The target was the bacterial immunity protein Imm1.

Target sequence: MAHTMKAYWQDLEDVVESSAARDLTLNEALNHWADGRGVQGNFFGLIDEEDYTVQFFFIDGIPDDVDDARFLQIVAVDFPVPARGGSFTVVITIGESSAWIEKAFAIGANHEHYAGLEFEPW

Starting minibinder sequence: MKKDEIVKVAETNKSYKLFKKAMEAIEKMDAKELEELREKLRSKPKNPHPQMYFFFFVISQRLKSQ

This is the structural model for those sequences.
Amino acid sequence: MAHTMKAYWQDLEDVVESSAARDLTLNEALNHWADGRGVQGNFFGLIDEEDYTVQFFFIDGIPDDVDDARFLQIVAVDFPVPARGGSFTVVITIGESSAWIEKAFAIGANHEHYAGLEFEPW
Amino acid sequence: MKKDEIVKVAETNKSYKLFKKAMEAIEKMDAKELEELREKLRSKPKNPHPQMYFFFFVISQRLKSQ
Repeated sequence: MAHTMKAYWQDLEDVVESSAARDLTLNEALNHWADGRGVQGNFFGLIDEEDYTVQFFFIDGIPDDVDDARFLQIVAVDFPVPARGGSFTVVITIGESSAWIEKAFAIGANHEHYAGLEFEPW
Repeated sequence: MKKDEIVKVAETNKSYKLFKKAMEAIEKMDAKELEELREKLRSKPKNPHPQMYFFFFVISQRLKSQ
């Protein structure tokens, strides 16, 4: 049985809320993220077995005139930590996103296991 | 769009159209208005919805750039 994480998302009007998150395999998650539209506010979230959460959201939309969107640094990786009243975040390129999703499937979504994050209070 | 409506969009919205209208309103806010919106968002349930995290991120980035 393939390893899964609970996933939720917004891809324009295609929405799955976190309260109704669906089990996805790694390949399903990677395909879903790759197939989603790169428009401001779209997001994809993953919840691990310990209920830690990481989400990926477009802070901006992909411009019409860009040659290779993979180099655009417009994805925020966000680990919400309600007990701290804030999130641990980093802004990455679109191209880097798949490696972060792969890592979340490999080691979960606890921000303590990730480097390079900045705390943003809510 | 008024701040209370933006908060409702952050909590319950399933419409991308309403999300974009909320973002347009946020983009026009000055620092005082952004602080007031953030305080309204902070008064919400202990497990914020995903769109609330996005709005918190946007507000924080805007305030840092002031």

All structures and binding outcomes described here were computed, not measured.

## Mutant 1

The binder mutations were phenylalanine 57 to serine and lysine 64 to arginine. The phenylalanine had rested against target Phe57, Ile59, Ala76, Thr89 and Val91, while the lysine formed salt bridges with target Glu118 and Glu120. With both applied, predicted binding went down, so the starting design stayed. The mutant could not be placed reliably, perhaps because serine was too small and polar for that largely hydrophobic patch.

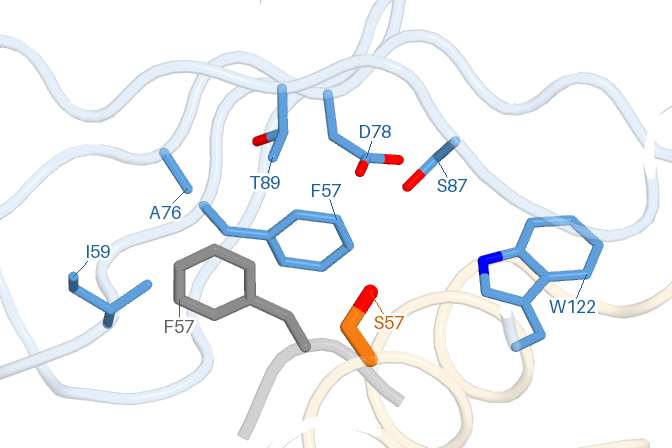
Phenylalanine 57 to serine near target Phe57, Ile59 and Ala76, with the old side chain gray, the new orange and target residues blue. Each close-up shows one of several predicted models, with close polar atoms joined by dashes; some don't hold up in repeat predictions, and the text doesn't count them.

## Mutant 2

Lysine 46 to glutamine changed a binder loop residue with no lasting target contact. It probably made no real difference to modelled binding and was not kept. Glutamine only grazed target Pro82, suggesting a peripheral position.

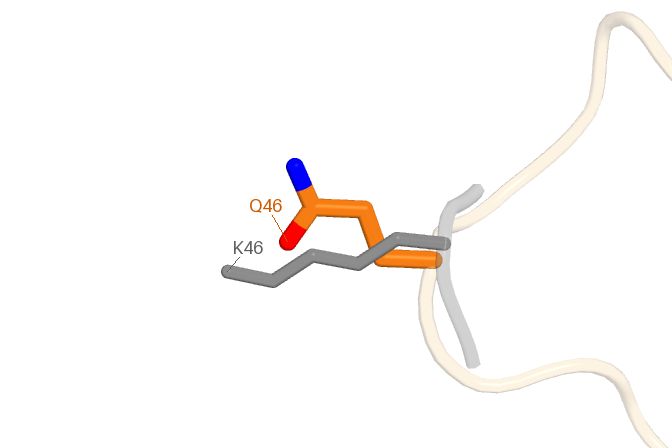
Lysine 46 to glutamine, with no target residue close enough to draw.

## Mutant 3

The binder's fourth helix received phenylalanine 55 to leucine, away from the target, and phenylalanine 57 to isoleucine, on the hydrophobic patch. Its predicted grip stayed about the same, and neither was kept. Leucine remained out of contact, isoleucine met target Asp78 and Thr89, and the binder shifted. New packing by binder Tyr16 and Phe19 may have offset the lost contacts.

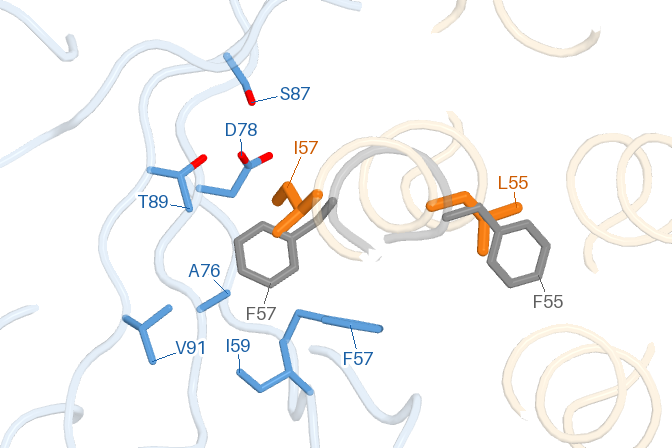
Phenylalanine 57 to isoleucine and phenylalanine 55 to leucine, with target Asp78 and Thr89.

## Mutant 4

Arginine 38 to glutamate and phenylalanine 57 to glutamate replaced binder residues touching target Trp122 and the hydrophobic patch, respectively. Once they were applied, predicted binding fell far below the starting design's. No reliable bound arrangement emerged, plausibly because burying a charge on that patch was costly.

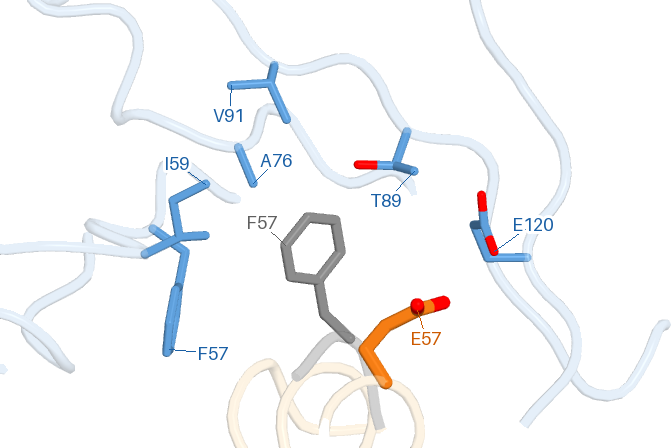
Phenylalanine 57 to glutamate near target Ile59, Val91 and Glu120.

## Mutant 5

Lysine 14 to arginine and phenylalanine 56 to methionine changed the binder's partners for target Glu17 and Trp122, respectively. The pair probably impaired modelled binding and was dropped. The salt bridge to Glu17 and packing against Trp122 both survived, leaving the loss unexplained.

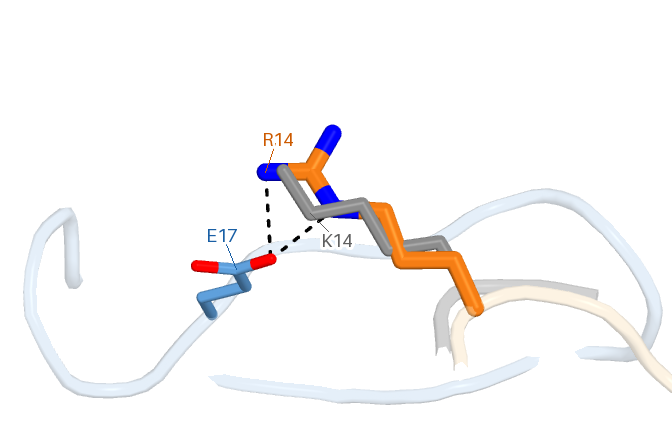
Lysine 14 to arginine beside target Glu17.

## Mutant 6

The binder was altered by phenylalanine 19 to leucine and proline 45 to methionine. The phenylalanine had touched target Gln40 and Gly41, while the proline had no regular partner. The predicted grip tightened, making this the best design so far. Leucine retained target Gly41 and methionine reached target Trp122. Extra nonpolar packing on that ring may have helped, though neither mutation was tested alone.

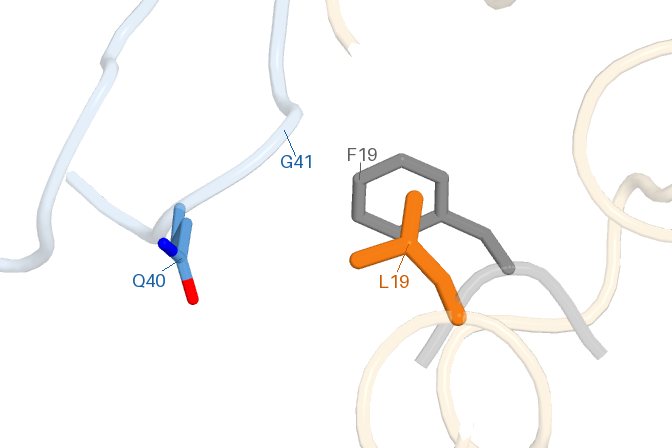
Phenylalanine 19 to leucine beside target Gln40 and Gly41.

## Mutant 7

Lysine 14 to leucine and phenylalanine 56 to valine revisited the binder residues facing target Glu17 and Trp122. When they were added to mutant 6, predicted binding went down, and both were discarded. Valine still touched the tryptophan, but leucine lost the salt bridge. The missing charge or valine's smaller surface could have been responsible.

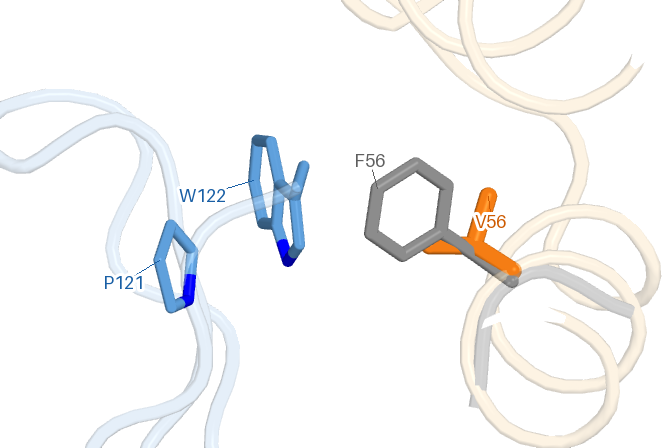
Phenylalanine 56 to valine near target Pro121 and Trp122.

## Mutant 8

The binder received tyrosine 16 to tryptophan and glutamine 51 to leucine. The tyrosine had contacted target Leu12, Glu13 and Val39, and the glutamine had brushed target Gln10 and Phe43. Together they were predicted to impair binding and were not retained. Tryptophan preserved those contacts and leucine leaned on target Phe43, so the contacts offered no clear cause.

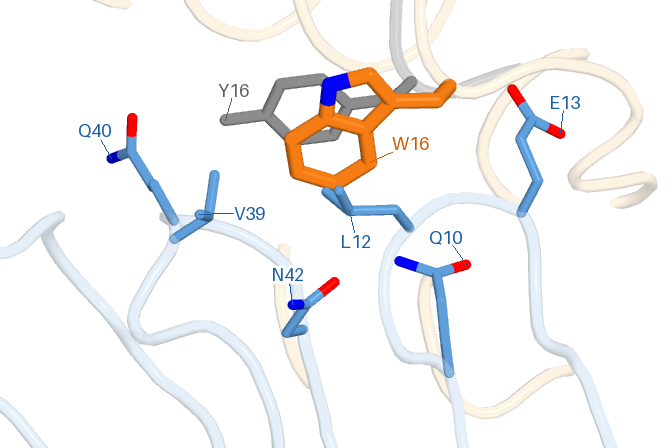
Tyrosine 16 to tryptophan near target Leu12, Glu13 and Val39.

## Mutant 9

The binder was altered by tyrosine 53 to histidine, where the old ring lay against target Gln55, Phe57, Pro80 and Trp122. Its computed grip tightened, and this became the best design so far. Histidine hydrogen-bonded to target Gln55 while packing against the other three. The smaller ring apparently suited a site mixing polar and aromatic groups.

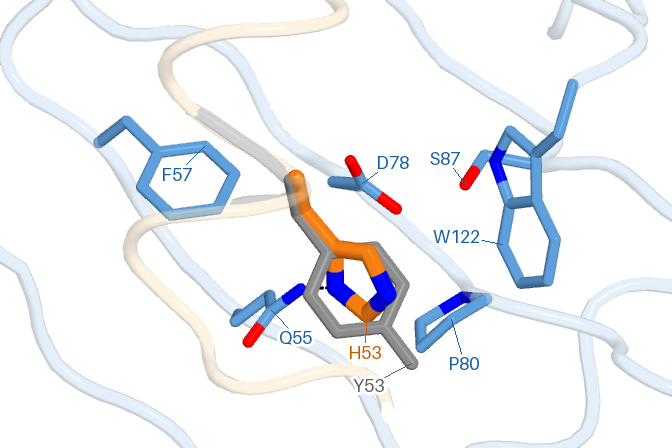
Tyrosine 53 to histidine among target Gln55, Phe57, Pro80 and Trp122.

## Mutant 10

Lysine 64 to tyrosine replaced the binder residue bridging target Glu118 and Glu120. With this mutation, predicted binding dropped, so lysine stayed. Tyrosine found no stable contact, suggesting that this acidic pair favored a positive charge.

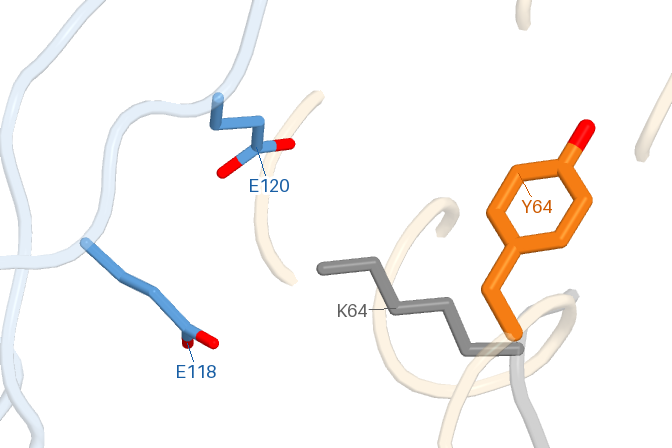
Lysine 64 to tyrosine near target Glu118 and Glu120.

## Mutant 11

Methionine 45 to tyrosine changed a binder contact with target Trp122, and proline 50 to glutamine changed one with target Tyr8 and Phe43. The pair probably weakened modelled binding and was set aside. Tyrosine still met the tryptophan, but glutamine only skimmed target Glu17, Ser18 and Gln55. Losing proline's fit against the aromatic rings was a likely cost.

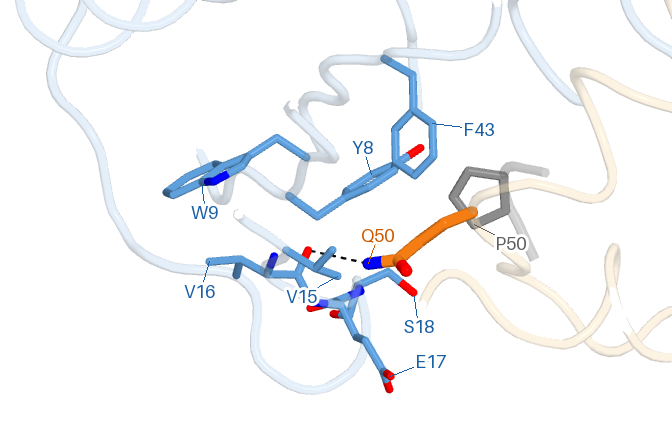
Proline 50 to glutamine near target Tyr8, Glu17 and Phe43.

## Mutant 12

The binder took tyrosine 16 to glycine and, on the hydrophobic patch, phenylalanine 57 to tyrosine. Binder Tyr16 had packed against target Leu12 and Val39 and hydrogen-bonded to target Glu13 and Gln40. The predicted grip loosened greatly, and mutant 9 remained the best design so far. Glycine held none of those contacts, while binder Tyr57 gained target Phe57 but lost Ala76 and Val91. Either change could have contributed.

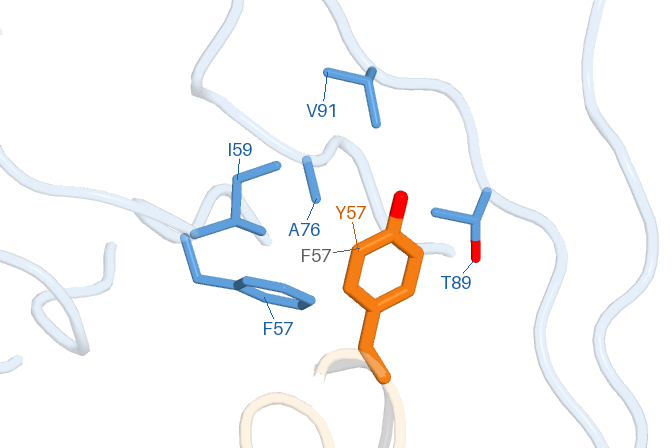
Phenylalanine 57 to tyrosine near target Phe57, Ala76 and Val91.

## Mutant 13

The binder mutations were lysine 14 to threonine and glutamine 51 to arginine. The lysine had formed a salt bridge with target Glu17, and the glutamine a hydrogen bond with target Gln10. With both applied, predicted binding went up, giving a new best design so far. Threonine packed against target Val15 and Glu17 and made a backbone hydrogen bond with Gln10. Arginine kept the bond to target Gln10, lay against Phe43 and took over the salt bridge, so the mutations may have complemented each other.

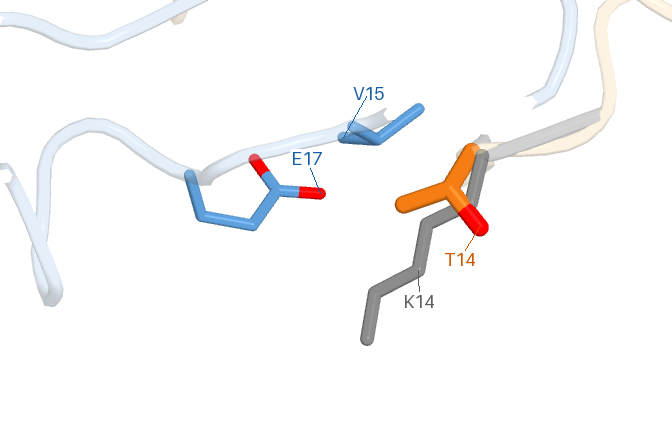
Lysine 14 to threonine beside target Val15 and Glu17.

## Mutant 14

Leucine 19 to phenylalanine came with phenylalanine 54 to isoleucine. Both binder residues had touched target Gly41, and the latter also target Gln40 and Phe57. The pair was predicted to impair binding severely and was rejected. Binder Phe19 regained target Gln40, isoleucine exchanged that residue for target Phe43, and binder Arg51 lost its salt bridge. A branched side chain may have fitted over the target glycine less well than a flat ring.

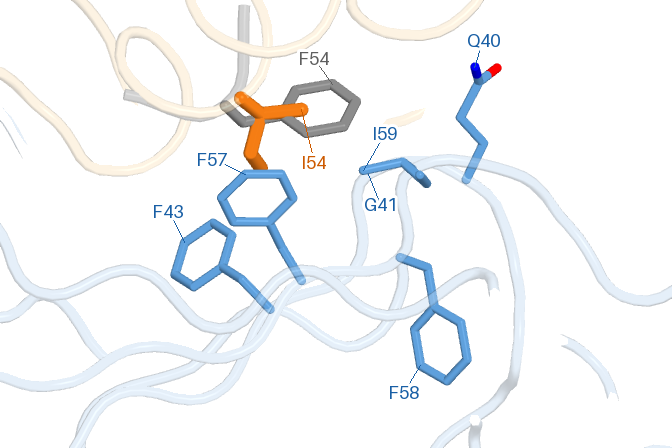
Phenylalanine 54 to isoleucine near target Gly41, Phe43 and Phe57.

## Mutant 15

The binder was altered by arginine 51 to methionine and phenylalanine 56 to tyrosine. The arginine had engaged target Gln10, Glu17 and Phe43, and the phenylalanine target Pro121 and Trp122. The modelled grip loosened, and neither was kept. Methionine retained only target Phe43. Tyrosine's new hydrogen bond to the target Pro121 backbone apparently could not offset the polar contacts lost at binder positions 51, 14 and 16.

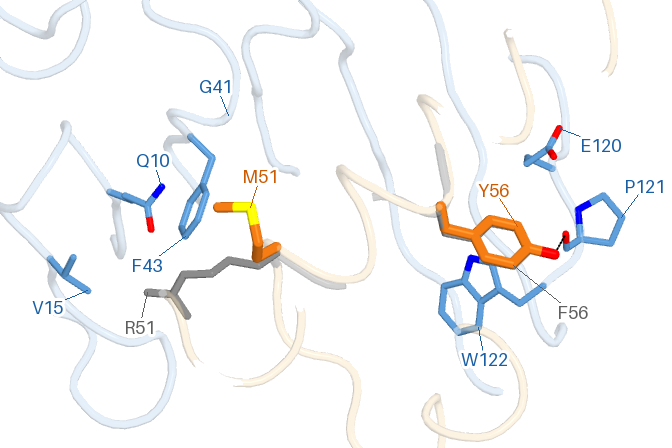
Arginine 51 to methionine and phenylalanine 56 to tyrosine, with target Gln10, Phe43, Pro121 and Trp122.

## Mutant 16

Methionine 23 to histidine and proline 50 to isoleucine replaced binder residues covering target Gln40 and Gly41, and Tyr8 and Phe43, respectively. When they were applied, predicted binding fell far below that of mutant 13. Histidine lost target Gly41, while isoleucine traded target Tyr8 for Gln55 and Phe57. Besides packing, the rigid proline may have helped shape the start of the fourth helix.

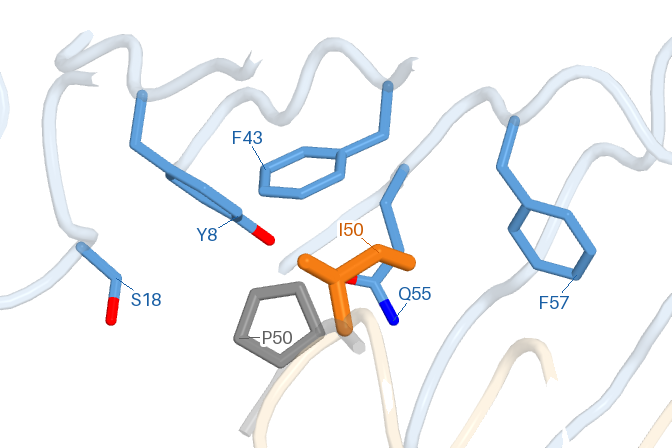
Proline 50 to isoleucine near target Tyr8, Phe43 and Gln55.

## Mutant 17

Phenylalanine 57 to tyrosine, on the hydrophobic patch, was paired with glutamine 61 to valine, where the binder had just grazed target Glu120. They were predicted to weaken binding greatly and were dropped. Valine made no lasting contact, tyrosine again lost target Val91, and binder Thr14 lost target Gln10 and Val15. The added hydroxyl probably suited the patch poorly, though it was never tested alone.

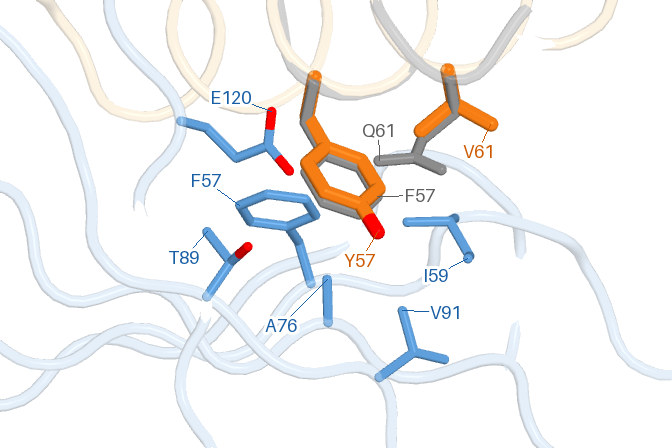
Phenylalanine 57 to tyrosine and glutamine 61 to valine, with target Ile59, Val91 and Glu120.

## What the target favored

Mutant 13 was the best design overall, predicted to bind far better than the start. It carried lysine 14 to threonine, phenylalanine 19 to leucine, proline 45 to methionine, glutamine 51 to arginine and tyrosine 53 to histidine.

Final sequence: MKKDEIVKVAETNTSYKLLKKAMEAIEKMDAKELEELREKLRSKMKNPHPRMHFFFFVISQRLKSQ

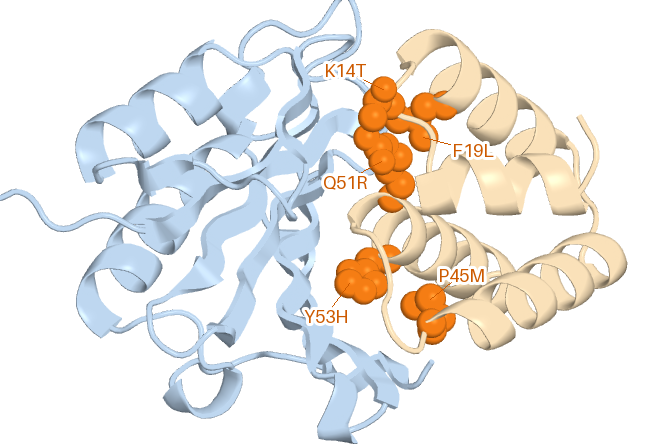
The final complex, with the target pale blue, the binder pale orange and side chains differing from the start as orange spheres.

The predictions favored a nonpolar face on the binder's fourth helix: Pro50 against target Tyr8 and Phe43, Phe54 over target Gly41, and Phe57 on target Ile59, Ala76 and Val91. Binder Tyr16, Leu19 and Met23 extended the packing, while binder Arg42, Met45 and Phe56 gathered around target Trp122.

They also favored matched polar partners: binder His53 for target Gln55, binder Thr14 and Arg51 for target Gln10 and Glu17, and binder Lys64 for target Glu118 and Glu120. Of these preferences, only those at positions 53 and 64 rested on single mutations.

The predictions disfavored uncharged replacements for binder Lys64 or Arg51, polar or charged groups at position 57, and substitutions of binder Tyr16, Pro50, Phe54 or Phe56.